# Designing a nanobody against YlbF

The target is the cell fate regulator YlbF (YheA/YmcA/DUF963 family) from Acidaminobacter.

Target sequence: MNVYDAANTLAHAIKNSEEYKNYKHMETAIKTHEPVKKMIDDFHAKQFELQKKQLSGETPSEFEMKQLQKLAETASVDPLARDFLTAEMRFSLMMQDVSKILSDVMEVEKLQ

Starting nanobody, numbered sequentially rather than by an antibody scheme: QVQLVESGGGLVQAGDSLRVSCAGSGFLIALTTIGWFRQAPGKEREFVASISSGGDTDYADSVRGRFTISRDNAESMMYLQMNSLKPEDTAVYYCAANFDPNTSGYFRKDIDYWGQGTQVTVSS

All structures and outcomes here are computed predictions, with none measured in the laboratory.

## Candidate 1

How does the starting nanobody, the first parent, respond to L28I and I29K in CDR1?

It is predicted to bind worse, so both changes are dropped. In the parent, Leu28 nestles against the target's Phe43, Ala72 and Met89, while the backbone of Ile29 hydrogen-bonds to the target's Gln69. The candidate has no reliable modelled position. Isoleucine's branching may fit that greasy patch poorly, or lysine may disturb the loop.

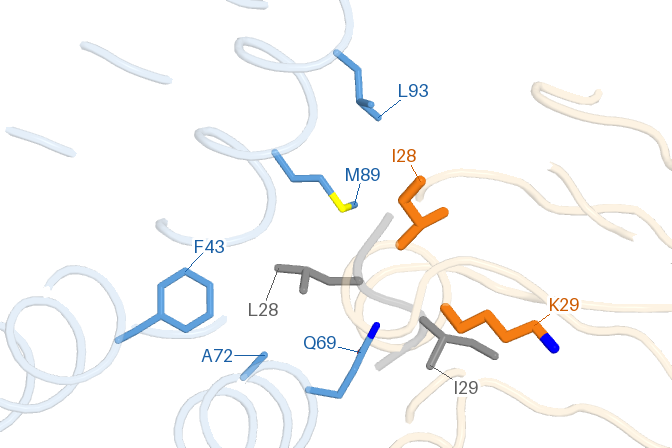
L28I and I29K laid onto the parent's pose near target Phe43, Gln69 and Met89, with old side chains gray, new ones orange and target residues blue. The close-ups each come from a single predicted structure, whose polar contacts are dashed; the discussion ignores those that don't recur across predictions.

## Candidate 2

What follows from T32I in CDR1 and F99Y in CDR3?

Predicted binding is worse, and the parent stays. Its Thr32 only grazes the target's Met89, whereas Phe99 rests against the target's Met89, Arg90 and Leu93 and makes a backbone hydrogen bond to that arginine. Tyrosine's hydroxyl could be unwelcome in these largely nonpolar surroundings, but with no dependable pose, neither change can be singled out.

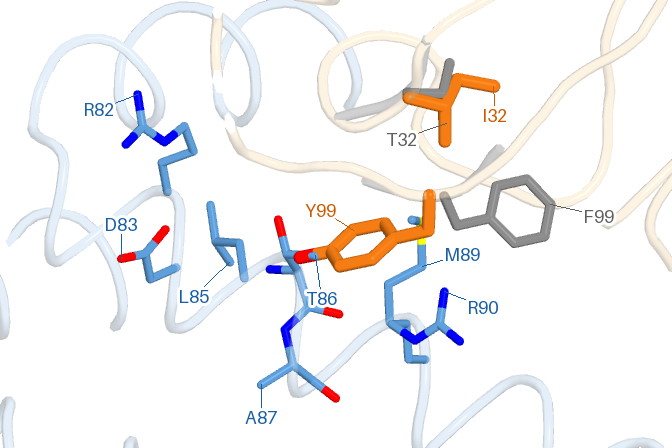
T32I and F99Y placed on the parent's pose near target Thr86, Met89 and Arg90.

## Candidate 3

What happens when CDR1 takes L28K and L31F?

This candidate is predicted to bind worse and is set aside. The parent's two leucines cover a hydrophobic patch on the target, Leu28 at Phe43, Ala72 and Met89, and Leu31 at Leu85 and Met89. The new complex is uncertain, but burying a lysine charge there would plausibly be costly, and phenylalanine may be too bulky.

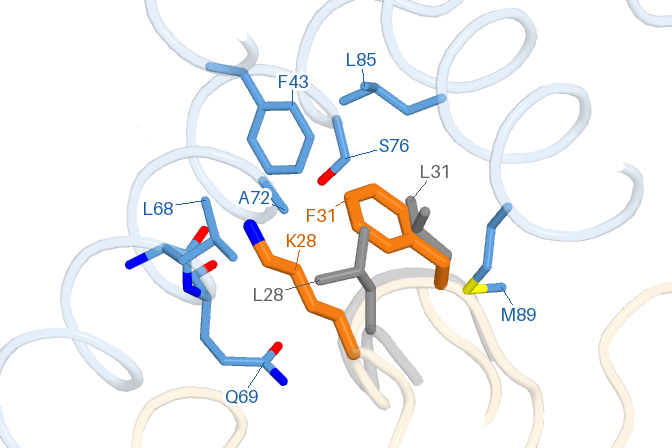
L28K and L31F overlaid on the parent's pose near target Phe43, Leu85 and Met89.

## Candidate 4

How do F27D and L31P, both in CDR1, affect the design?

The pair is predicted to bind worse, leaving the parent in place. The binder's Phe27 offers a backbone hydrogen bond to the target's Gln69, and Leu31 meets the target's Leu85 and Met89. No trustworthy pose emerges. Proline shortens the hydrophobic reach and constrains the backbone, while aspartate swaps a ring for a charge, so either might reshape the loop.

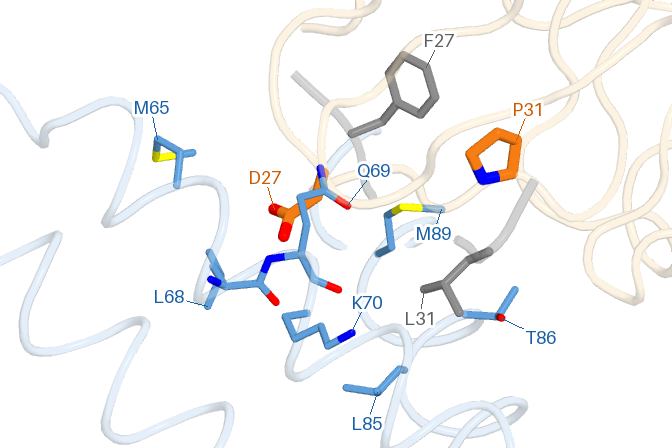
F27D and L31P laid onto the parent's pose near target Gln69, Leu85 and Met89.

## Candidate 5

What is the effect of L28Y in CDR1 with Y106K in CDR3?

The design is predicted to bind far better and becomes the parent. Tyr28 keeps leucine's contacts with the target's Phe43, Ala72 and Met89, also reaches Leu68, and hydrogen-bonds to Gln47. A ring with a polar tip seems well suited to a hydrophobic patch bordered by glutamine.

Binder position 106 has no lasting target contact before or after, though the binder's Arg108 no longer sits near the like charge of the target's Arg90. The contacts point toward Tyr28, but the gain belongs to the pair.

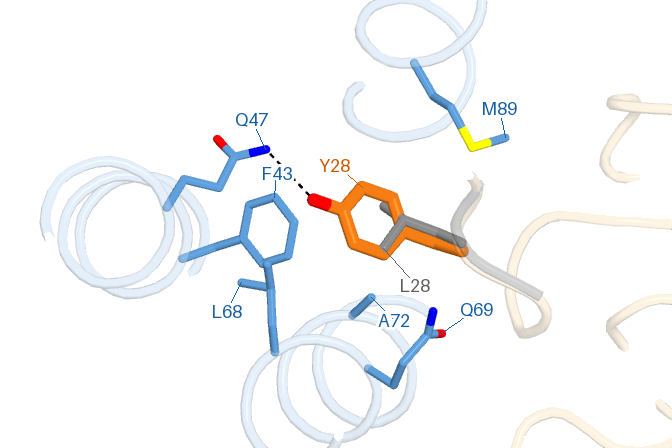
L28Y among target Phe43, Gln47, Leu68, Ala72 and Met89.

## Candidate 6

How does this parent fare with I29F in CDR1 and P101T in CDR3?

Predicted binding is about the same, so neither change is adopted. Phe29 preserves the backbone hydrogen bond to the target's Gln69. Pro101 lay against the target's Arg82 and Thr86; threonine gives up Thr86 but stays against Arg82 and hydrogen-bonds to it. Meanwhile the target's Arg90 loses its salt bridge with the binder's Asp112 and has Arg108 nearby again. Gains and losses may cancel.

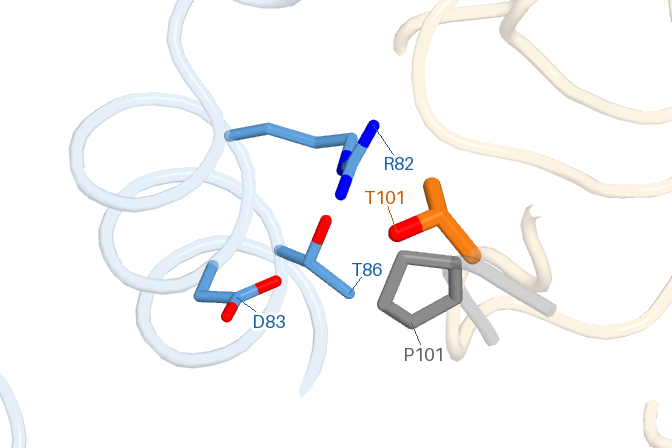
P101T beside target Arg82, Asp83 and Thr86.

## Candidate 7

What do F27S and A30H do in CDR1?

They give a design predicted to bind far worse, and both are discarded. The parent's small Ala30 sits against the target's Glu73, where histidine might lack room. Serine could in principle keep Phe27's backbone bond to the target's Gln69, but the ring may help shape the loop. These remain guesses, since the candidate cannot be placed reliably.

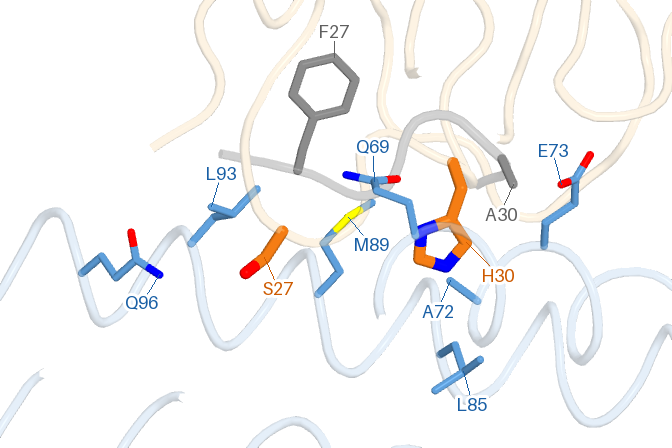
F27S and A30H placed on the parent's pose near target Gln69, Ala72 and Glu73.

## Candidate 8

What comes of A30Y in CDR1 together with P101Y in CDR3?

Far worse binding is predicted, and the parent stands. Both original side chains are compact and lie directly against the target, Ala30 at Glu73 and Pro101 at Arg82 and Thr86. A large ring at either site could hold the surfaces apart, although no convincing pose is available to show it.

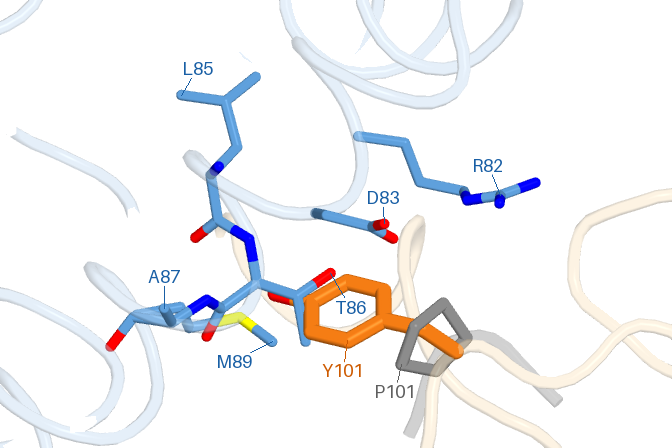
P101Y overlaid on the parent's pose near target Arg82, Leu85 and Thr86.

## Candidate 9

How does CDR1 respond to F27Q and Y28F?

This version is predicted to bind far worse and is not kept. Phenylalanine lacks the hydroxyl that lets Tyr28 hydrogen-bond to the target's Gln47. Glutamine removes the ring at binder position 27, whose backbone bonds to the target's Gln69. Either loss could matter, and the binding arrangement is left unresolved.

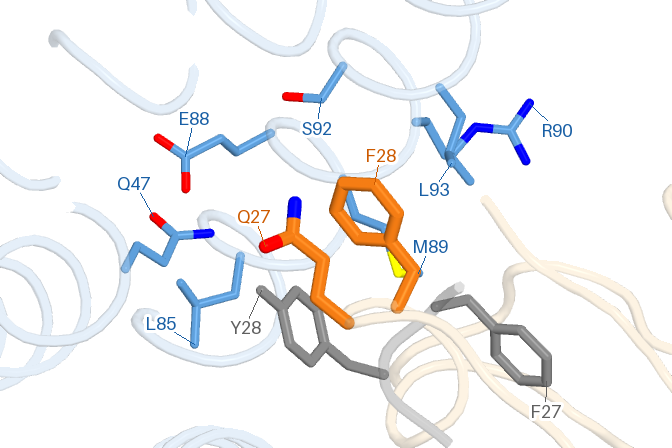
F27Q and Y28F laid onto the parent's pose near target Gln47, Met89 and Leu93.

## Candidate 10

What results when F27S in CDR1 is paired with F99Y in CDR3?

The result is predicted to bind far worse, so the parent is unchanged. The binder loses the ring beside its backbone link to the target's Gln69, and gains a hydroxyl on the ring that covers the target's Met89, Arg90 and Leu93. The pose is again uncertain. Each change has also appeared in another unfavorable pair, which casts suspicion on both without isolating either.

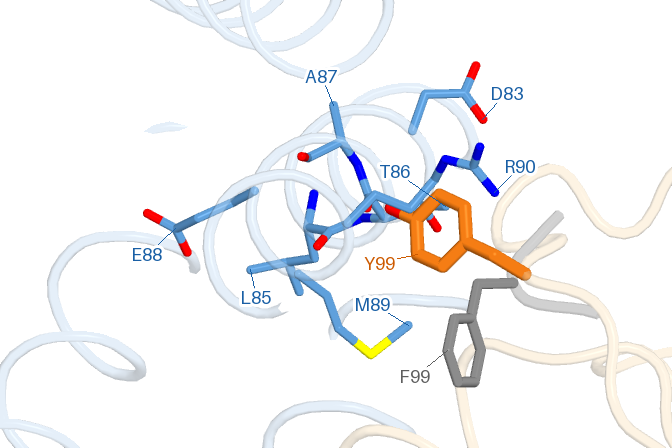
F99Y placed on the parent's pose near target Thr86, Met89 and Arg90.

## Candidate 11

How do Y28F and T32S, both in CDR1, play out?

The candidate is predicted to bind worse and is passed over. It settles in a different pose, where Phe28 retains only the target's Met89, losing Phe43, Leu68, Ala72 and the hydrogen bond to Gln47. Ser32 also lacks threonine's faint touch on Met89. The tyrosine hydroxyl may therefore help fix the binder's orientation, though serine could contribute to the shift.

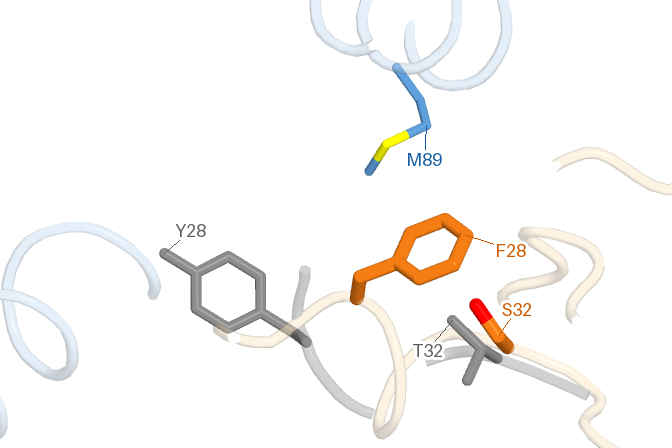
Y28F and T32S near target Met89, with the parent laid onto the new pose.

## Candidate 12

What happens with Y28K alongside T32S in CDR1?

Binding is predicted to be far worse, and neither change carries forward. Lysine replaces a ring that covered the target's Phe43, Leu68, Ala72 and Met89 and bonded to Gln47. There is no credible pose to inspect. Candidate 11 shares Ser32 and loses less, which suggests that this site tolerates an aromatic ring more readily than a flexible, charged chain.

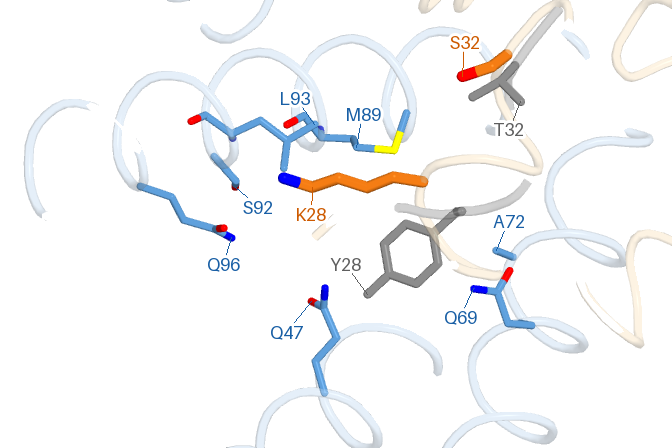
Y28K and T32S overlaid on the parent's pose near target Gln47, Ala72 and Met89.

## Candidate 13

What is the effect of L31Y in CDR1 and F99M in CDR3?

Together they are predicted to bind far worse, so the parent remains. The binder's Leu31 and Phe99 both touch the target's Met89, with the leucine also meeting Leu85 and the phenylalanine Arg90 and Leu93. Tyrosine may crowd the first site, while methionine offers no flat face for the second. Without a dependable model of the complex, the cause stays open.

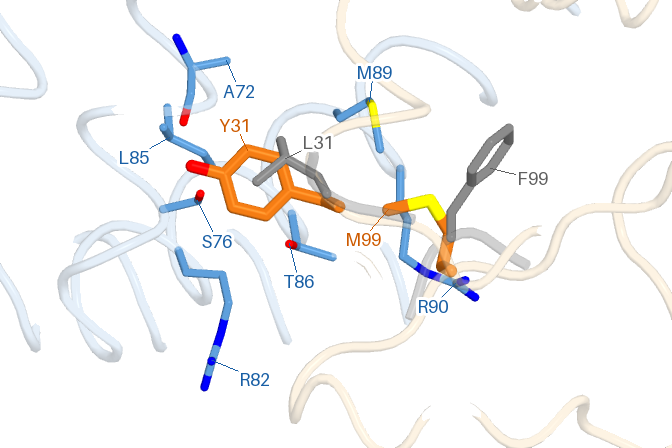
L31Y and F99M laid onto the parent's pose near target Leu85, Met89 and Arg90.

## Candidate 14

How does the design fare with Y28L and L31F in CDR1?

It is predicted to bind far worse, and both changes are dropped. Restoring the binder's Leu28 presumably forfeits tyrosine's contacts with the target's Gln47 and Leu68. Phe31 puts a ring where leucine fitted against the target's Leu85 and Met89. The candidate finds no clear placement, so moving the aromatic bulk along the loop apparently does not compensate.

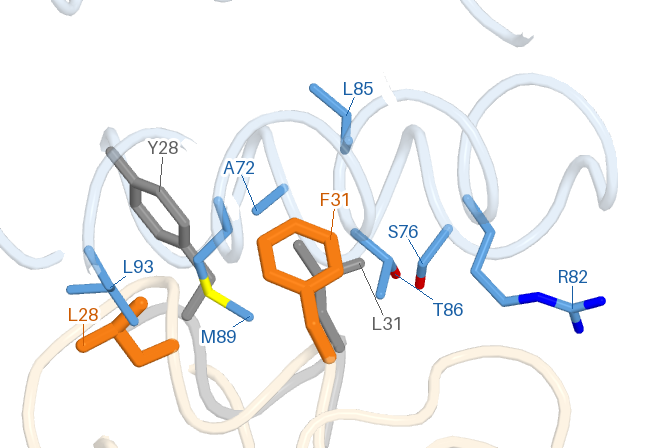
Y28L and L31F placed on the parent's pose near target Ala72, Leu85 and Met89.

## Candidate 15

What follows from I29F in CDR1 combined with F107L in CDR3?

This design is predicted to bind better and takes over as the parent. Phe29 makes the same backbone hydrogen bond to the target's Gln69 as isoleucine, and binder position 107 has no lasting target contact with either side chain. The binder's Arg108 even comes near the target's Arg90, a pairing of like charges. The contacts do not explain the gain, which might arise from loop shape.

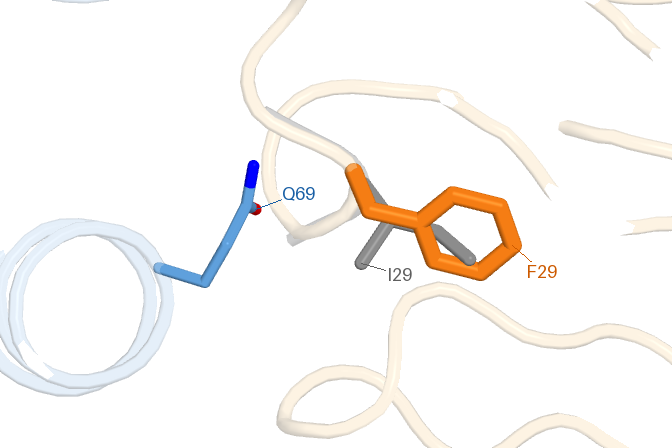
I29F beside target Gln69.

## Candidate 16

What do D56S in CDR2 and Y113K in CDR3 do to this parent?

Predicted binding is far worse, and the parent is retained. Neither position holds a steady target contact before or after, yet the interface shifts. The binder's Tyr28, Leu31 and Asn73 lose their packing against the target's Ala72, Met89 and Glu73, respectively. New hydrogen bonds, from the binder's Val2 backbone to the target's Gln96 and from Tyr28 to the target's Glu88, apparently fail to compensate. The effect seems indirect, perhaps through altered support for the loops.

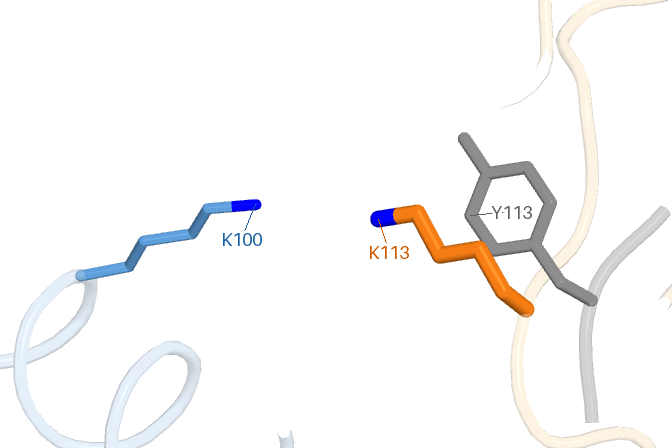
Y113K shown with target Lys100.

## Candidate 17

What happens when D56S in CDR2 is combined with P101T in CDR3?

The candidate is predicted to bind better, and both changes are kept. Ser56, like aspartate, makes no steady target contact. Thr101 only brushes the target's Arg82, whereas proline lay against both Arg82 and Thr86, so these contacts do not account for the improvement. Because D56S is tolerated here, Y113K becomes the likelier source of the loss in candidate 16.

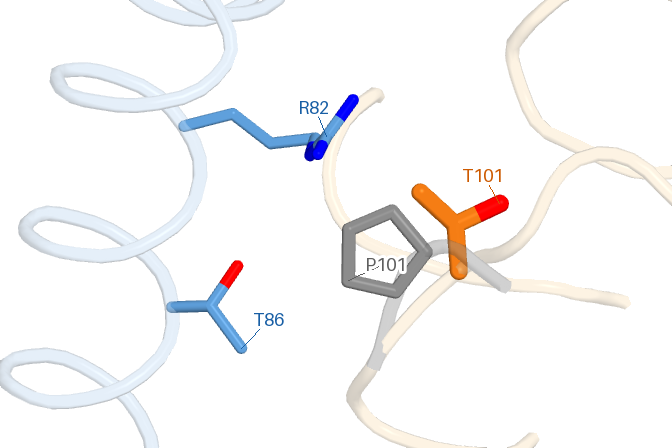
P101T near target Arg82 and Thr86.

## The resulting design

Candidate 17 is the best overall and is predicted to bind far better than the starting nanobody, with a confidently modelled interface. It carries L28Y, I29F, D56S, P101T, Y106K and F107L.

Final sequence: QVQLVESGGGLVQAGDSLRVSCAGSGFYFALTTIGWFRQAPGKEREFVASISSGGSTDYADSVRGRFTISRDNAESMMYLQMNSLKPEDTAVYYCAANFDTNTSGKLRKDIDYWGQGTQVTVSS

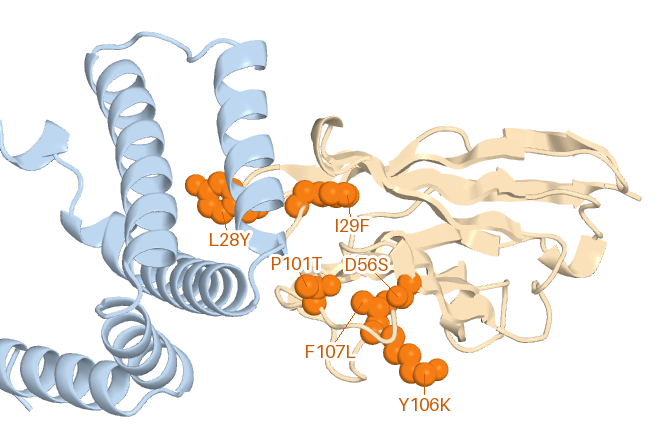
The whole final complex, with the target pale blue, the binder pale orange and side chains that differ from the start as orange spheres.

## What this target wants from a binder

The predictions favor covering the hydrophobic helical surface around the target's Met89 with three binder residues. Tyrosine at 28 spans the target's Phe43, Leu68, Ala72 and Met89 and hydrogen-bonds to Gln47. Leucine at 31 meets Leu85 and Met89, and phenylalanine at 99 covers Met89 and Leu93, which the binder's Val2 also touches.

Around this core, the favored design keeps phenylalanines at binder positions 27 and 29, whose backbones bond to the target's Gln69, and a small alanine at 30. Polar partners line the rim: the binder's Asn73 hydrogen-bonds to the target's Glu73, its Glu75 pairs with the target's Lys66, and its Asp100 and Asp112 form salt bridges with the target's Arg90.

The predictions disfavor designs with lysine or a loss of the hydroxyl at binder position 28, polar replacements at 27, bulky residues at 30, aromatics or proline at 31, tyrosine or methionine at 99, or lysine at 113. Since every change came in a pair, these are tendencies, and even positions without direct target contact deserve care.